The target was a DUF4224 domain-containing protein from Acidobacteriota.

Target sequence: MPSELTEKKWAVLSERGCEARNLTHEDARYLVHKLGGEGRHGLCIVRNEVAERLTGPVVPADAPSVAAR

Starting nanobody (VHH), numbered sequentially along the chain: QVQLVESGGGLVQAGGSLRLSCAASRRNFRLATVAWFRQAPGKEREFVAKISHDGDSTTYGDSVKGRFTISRDKGKNTVYLQMDSLKPEDTAVYYCAASWGIVDGDSADDFDYWGQGTQVTVSS

Structure prediction before any mutation:
Amino acid sequence: MPSELTEKKWAVLSERGCEARNLTHEDARYLVHKLGGEGRHGLCIVRNEVAERLTGPVVPADAPSVAAR
Amino acid sequence: QVQLVESGGGLVQAGGSLRLSCAASRRNFRLATVAWFRQAPGKEREFVAKISHDGDSTTYGDSVKGRFTISRDKGKNTVYLQMDSLKPEDTAVYYCAASWGIVDGDSADDFDYWGQGTQVTVSS
């Protein structure tokens, strides 16, 4: 059976939130290396469903509608 | 460092089609959000289209919506811009741009890496 690490079930989080989703574990490790080299902090690899739970779905940042007018 | 190379530009008559390609020097380009921008002489650089790193989200500029389609070959490091129903006002240098991971904006300032551009000329 194929390893779950080779399936696109992984996401990368940082102190900024979700940096990417739907990665193989190898690709997630590569992205952590690149972002870390660029100074990004708080990097970790989690399952996609964990990233959704921690950062929420990707939605437009116009939720502060109190300033919309 | 990511080096981007655009290809597929050229001369085409109005109403015609072109397909632009953006390829990267690195195998892991599929981990980047990719966008197309264009710049006509004497005009500001204009957002054309953006595709997320996983291919699931696309965004288009108002002037090209319905005529252009951005796509990417999952498993390869290539992004395409299919341009249909071309008009003379689509004449511009088209640039591929990229940044690692998710990019929420559609401004040129949101992208870290840029290609040298490919000329698209649409004659009447």
């Amino acid at each position: 059976m194929p390893s779950e690490l080779t399936e696109k079930k992984w996401a990368v989080l940082s102190e900024r939130g979700c940096e990417a989703r739907n990665l193989t574990h190898e690709d997630a490790r590569y992205l952590v290396h690149k972002l870390g080299g660029e100074g990004r902090h708080g990097l970790c690899i989690v399952r996609n469903e964990v990233a959704e739970r921690l950062t929420g779905p990707v939605v437009p940042a116009d939720a502060p509608s109190v300033a919309a007018r | 460092q990511v080096q981007l190379v655009e290809s597929g530009g050229g001369l085409v008559q109005a109403g015609g089609s072109l397909r632009l390609s953006c390829a990267a020097s690195r195998r892991n380009f599929r981990l980047a959000t990719v966008a197309w921008f264009r710049q006509a002489p004497g005009k500001e650089r204009e957002f054309v289209a953006k595709i997320s790193h996983d291919g699931d989200s696309t965004t288009y500029g108002d002037s090209v919506k319905g005529r252009f389609t951005i796509s990417r070959d999952k498993g390869k490091n290539t992004v395409y811009l299919q341009m249909d129903s071309l008009k003379p006002e689509d004449t511009a240098v088209y640039y591929c741009a990229a940044s690692w991971g998710i990019v929420d904006g559609d401004s040129a300032d949101d992208f870290d890496y840029w290609g040298q551009g490919t000329q698209v000329t649409v004659s009447s």

All structures and binding outcomes here were predicted by computer, and none was measured.

The first variant changed the binder's Leu31 to Ile in CDR1. The starting design, which served as the template, had no reliable pose, so the leucine had no known contacts. Predicted binding was about the same, and the edit was dropped. Ile31 lay against the target's Asp27, Tyr30 and Leu31, but exchanging such similar hydrophobic side chains apparently mattered little.

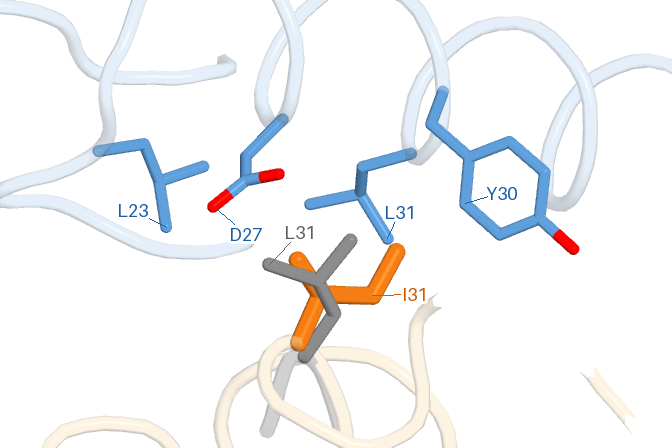
Leu31 to Ile by target Leu23, Asp27, Tyr30 and Leu31, with the old side chain gray, the new one orange and the target blue. Here and below, any dashes link polar atoms that lie close in one sampled model; the description keeps to bonds found in a majority of the models.

In CDR2, the binder's Asp54, also without known contacts, was changed to Asn. This left predicted binding essentially unchanged and was not kept. Removing the negative charge did not settle the pose.

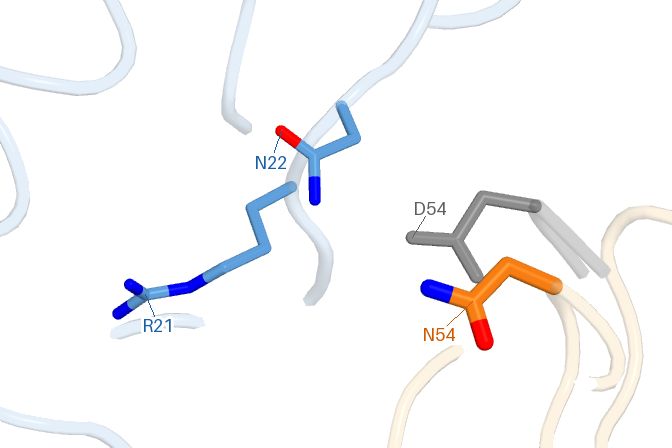
Asp54 to Asn, with target Arg21 and Asn22.

Another variant took the binder's Leu31 to Phe, again from the unplaced template. Predicted binding was weaker, and the leucine stayed. The pose remained uncertain, so it is only a guess that the ring was too bulky where isoleucine had been tolerated.

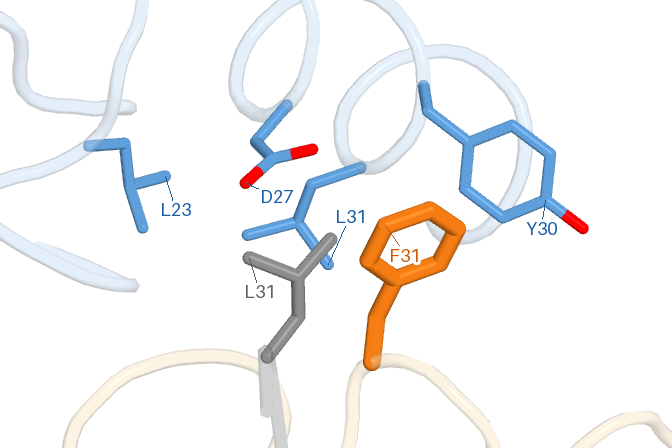
Leu31 to Phe, with target Leu23, Asp27, Tyr30 and Leu31.

Asp54 to His replaced the same unplaced CDR2 aspartate with a ring. The variant had weaker predicted binding and was discarded. No dependable contacts emerged to explain why.

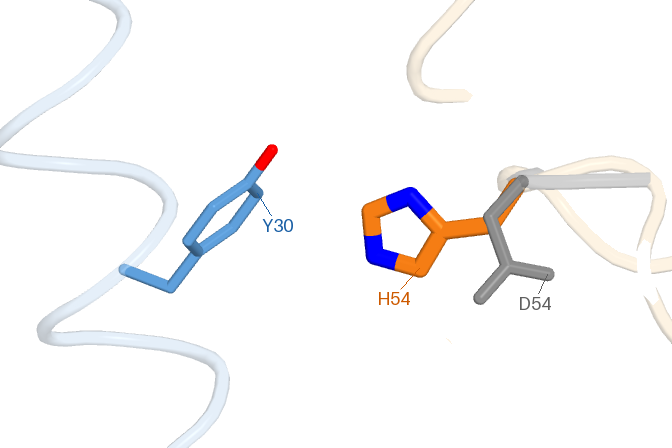
Asp54 to His near target Tyr30, with the old binder laid onto the new pose.

Gly101 to Lys added a long, positive side chain at a CDR3 position with no established partner. Predicted binding weakened, so the glycine was retained. The loop may have needed its flexibility or small size, though no trustworthy pose confirmed this.

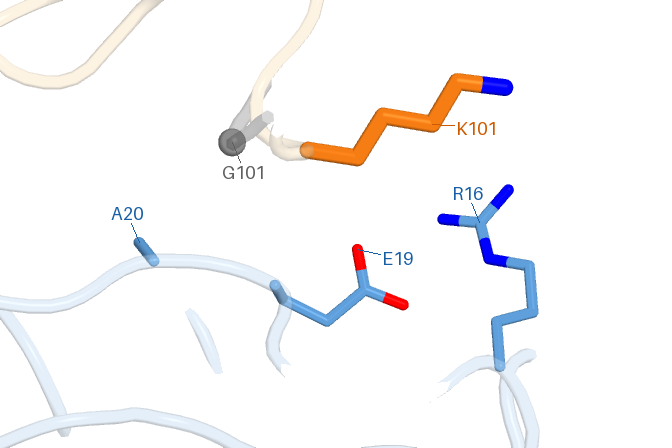
Gly101 to Lys, with target Arg16, Glu19 and Ala20.

The binder's Asp56, a CDR2 residue whose contacts were likewise unknown, was changed to Ile. Predicted binding hardly moved, and the template stood. The isoleucine only grazed the target's Asn22, probably too lightly to matter.

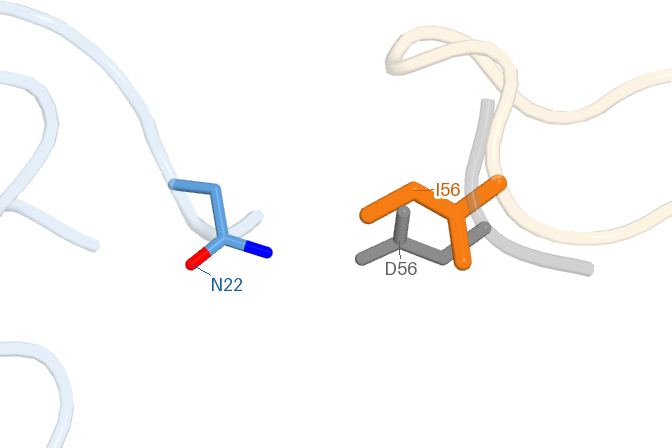
Asp56 to Ile, with target Asn22.

Asp56 to Gln put a longer, neutral polar residue at that position. There was no real difference in predicted binding, and the edit was set aside. The pose stayed unresolved, and neither replacement suggested that this charge was important.

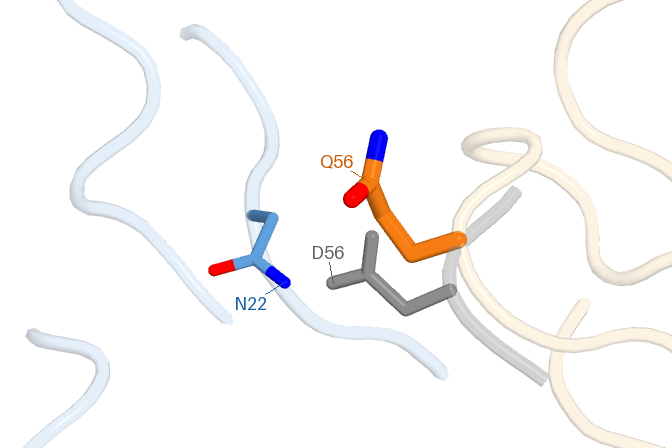
Asp56 to Gln, with target Asn22.

Ala32 to Met lengthened a CDR1 side chain that had no assignable contacts. Predicted binding was stronger, and this variant became the template. It had a definable interface, yet Met32 made no consistent contact with the target, so its contacts did not explain the gain. It may have supported the binder's own loops.

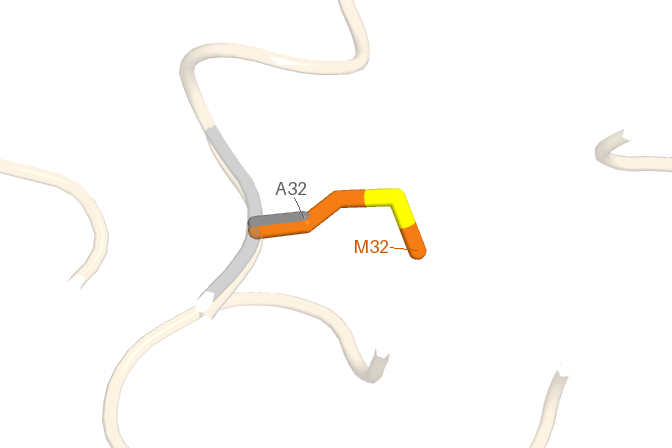
Ala32 to Met, with no target residue close enough to draw.

The next variant combined Asp54 to Tyr, Trp100 to Lys and Ile102 to Leu. In the template, Asp54 hydrogen-bonded to the target's Asn22. Trp100 in CDR3 rested on the target's helical Tyr30, Leu31 and Lys34 and hydrogen-bonded to Glu38. Ile102 lay along target loop residues Cys18, Glu19 and Ala20, pairing backbones with Glu19. Predicted binding was far weaker, and all three edits were rejected. The pose was no longer reliable. Trading a broad ring for a positive charge beside the target's Lys34 was a plausible cause, but the edits were not separated.

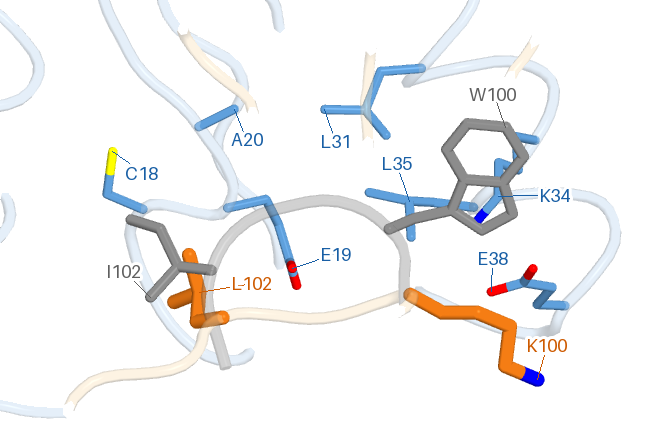
Ile102 to Leu and Trp100 to Lys, with target Cys18, Glu19, Ala20, Leu31, Lys34, Leu35 and Glu38.

Tyr113 to Lys replaced a CDR3 residue that hydrogen-bonded to the target's Glu38. Predicted binding held about level, and the tyrosine stayed. The lysine formed no lasting contact, despite the opposite charge on offer, which suggested that the original bond contributed little.

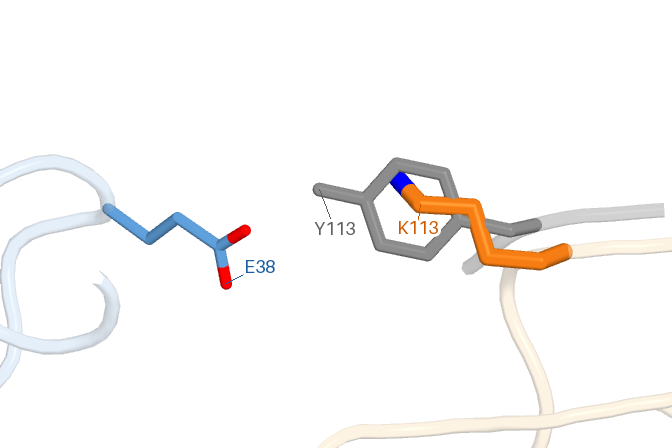
Tyr113 to Lys, with target Glu38.

Ile102 to Arg altered the binder residue lying on the target's Cys18, Glu19 and Ala20. Predicted binding became far stronger, making this the new template. Arg102 kept the backbone pairing with Glu19, packed against the target's Arg16 and Glu19, and hydrogen-bonded to both through its own backbone. Its side chain also bonded to the backbone of target Arg16 and Cys18. Arginine's reach and hydrogen-bond donors probably suited the loop's exposed carbonyls well enough to outweigh the nearby positive charge of Arg16.

Elsewhere, the binder's Leu31 gained packing on target Leu23 and Leu31, and its His53 on target Arg21. The binder's Asp54 lost its bond to Asn22, while its Lys76 no longer sat close to the target's like-charged Lys8.

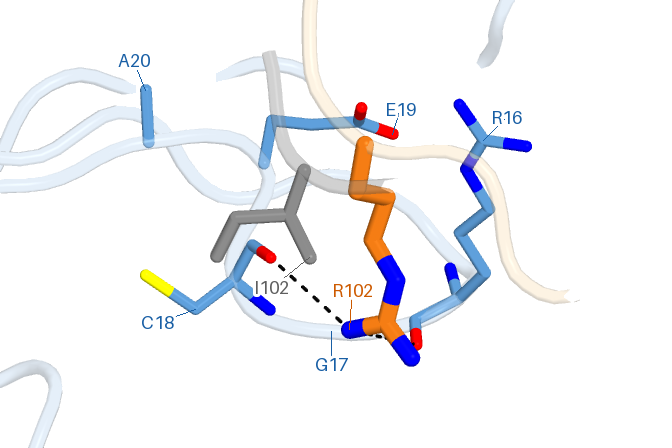
Ile102 to Arg, with target Arg16, Gly17, Cys18, Glu19 and Ala20.

Asp56 to Asn, Gly101 to Asp and Arg102 to Lys were then made together. The binder's Asp56 had no regular partner, Gly101 brushed the target's Glu19 and Leu31, and Arg102 held the loop through its hydrogen bonds. The result was much weaker predicted binding, and the template was kept. No dependable pose remained. Lysine may have failed to reproduce arginine's bonds, or Asp101 may have been repelled by the target's Glu19, but no single edit could be blamed.

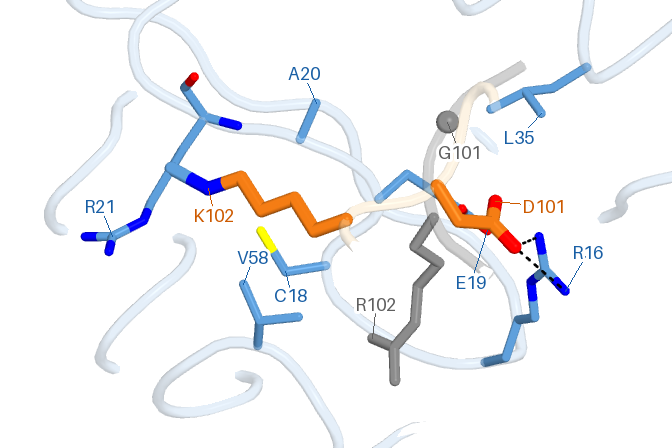
Arg102 to Lys and Gly101 to Asp, with target Arg16, Cys18, Glu19, Ala20, Arg21, Leu35 and Val58.

A further variant carried Leu31 to Val, Trp100 to Phe and Asp112 to Asn. The binder's Leu31 had touched target Leu23, Asp27, Tyr30 and Leu31. Trp100 had covered target Tyr30, Leu31 and Lys34, and Asp112 in CDR3 had sat near the similarly negative Glu38. Predicted binding strengthened, and all three edits entered the template.

Val31 kept the leucine's contacts except Leu23, Phe100 lay on target Leu31, Lys34 and Leu35, and Asn112 just reached Glu38. In CDR1, Arg27 gained packing on target Tyr30 as Asn28 lost it, and Arg30 settled against target Asp27. A closer fit to the helix and relief of charge repulsion were both plausible, though their shares were unknown.

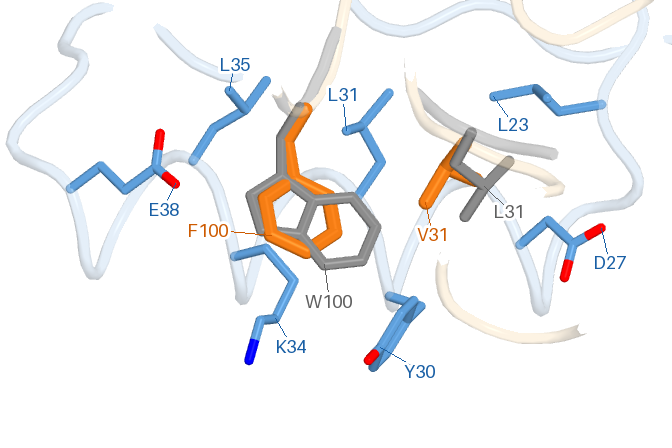
Trp100 to Phe and Leu31 to Val, with target Leu23, Asp27, Tyr30, Leu31, Lys34, Leu35 and Glu38.

Arg27 to Leu changed a binder residue that formed a salt bridge with the target's Glu26 and leaned on Tyr30. Predicted binding was much as before, and the arginine was retained. Leu27 scarcely met Tyr30. The binder's Asn28 moved its hydrogen bond from target Tyr30 to Asp27 and packed on Tyr30, Val31 reached target Leu23, and Arg30 lost its packing on Asp27. This rearrangement may have offset the missing salt bridge.

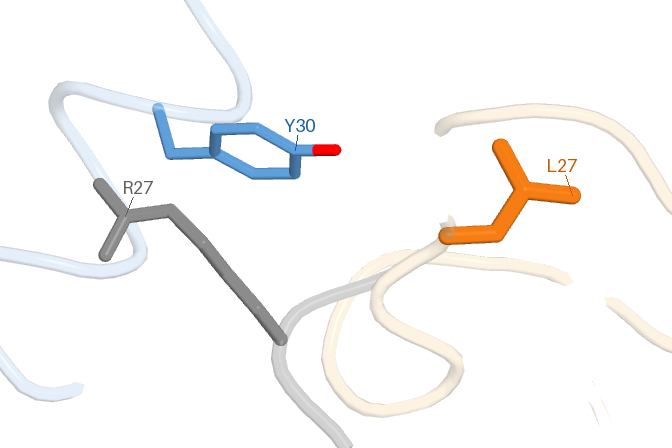
Arg27 to Leu near target Tyr30, with the old binder laid onto the new pose.

Phe100 to Tyr added a hydroxyl to the binder ring resting on target Leu31, Lys34 and Leu35. The edit made no appreciable difference to predicted binding and was not adopted. Tyr100 touched the same residues, suggesting that the ring did the work.

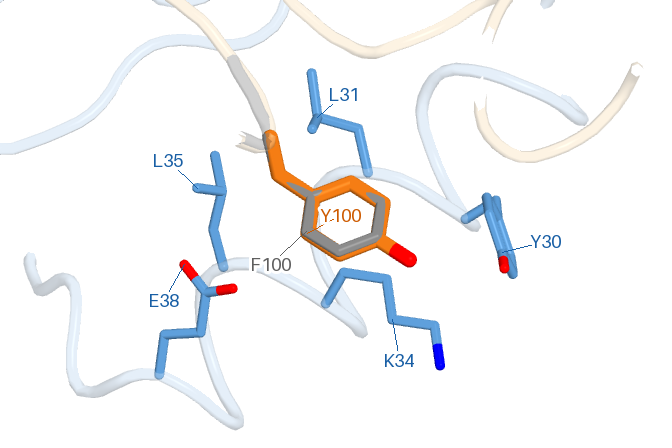
Phe100 to Tyr, with target Tyr30, Leu31, Lys34, Leu35 and Glu38.

Asp54 to Glu extended a binder side chain that now only skimmed the target's Arg21 and Asn22. Predicted binding stayed comparable, and the template was unchanged. Glu54 packed against Asn22 but made no salt bridge with Arg21, which may be why the extra reach brought nothing.

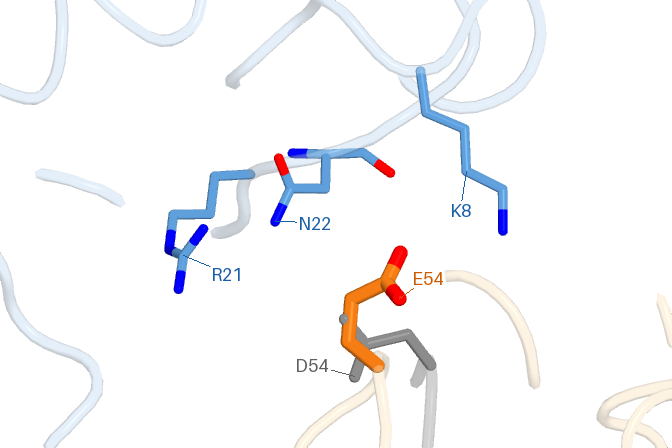
Asp54 to Glu, with target Lys8, Arg21 and Asn22.

The best design overall carried Leu31 to Val, Ala32 to Met, Trp100 to Phe, Ile102 to Arg and Asp112 to Asn. Its interface was modelled with confidence, and its predicted binding was far stronger than that of the start.

Final sequence: QVQLVESGGGLVQAGGSLRLSCAASRRNFRVMTVAWFRQAPGKEREFVAKISHDGDSTTYGDSVKGRFTISRDKGKNTVYLQMDSLKPEDTAVYYCAASFGRVDGDSADDFNYWGQGTQVTVSS

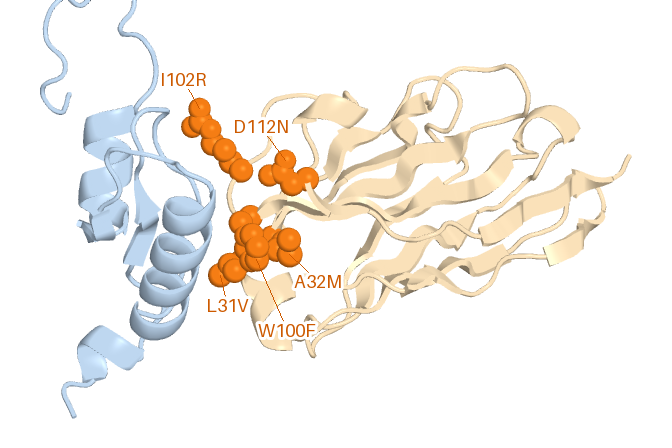
The final complex, with the target pale blue, the binder pale orange and the side chains that differ from the start as orange spheres.

The predictions favored a binder that held both the target's loop and the adjoining helix. On the loop, the clearest preference was for arginine at binder position 102, bonding to the backbone of target Arg16 and Cys18, while the binder's His53 packed on Ala20 and bonded to the backbone of Arg21. On the helix, they favored Phe or Tyr at position 100 over target Leu31, Lys34 and Leu35, and a compact aliphatic residue at position 31 against Asp27, Tyr30 and Leu31. Met32 helped without steady target contact, and a neutral residue at 112 beside target Glu38 was part of a favorable combination.

Polar contacts completed the interface: binder Arg27 with target Glu26, Asn28 with Tyr30, Arg30 with Asp27, and Tyr113 with Glu38. Of these, Arg27 and Tyr113 were each replaced with little predicted effect. The predictions argued against Phe31, His54 and Lys101, although these were tried only before there was a reliable pose. They argued more strongly against the combinations that put lysine at 100 or 102 or a charge at 101, without isolating the cause.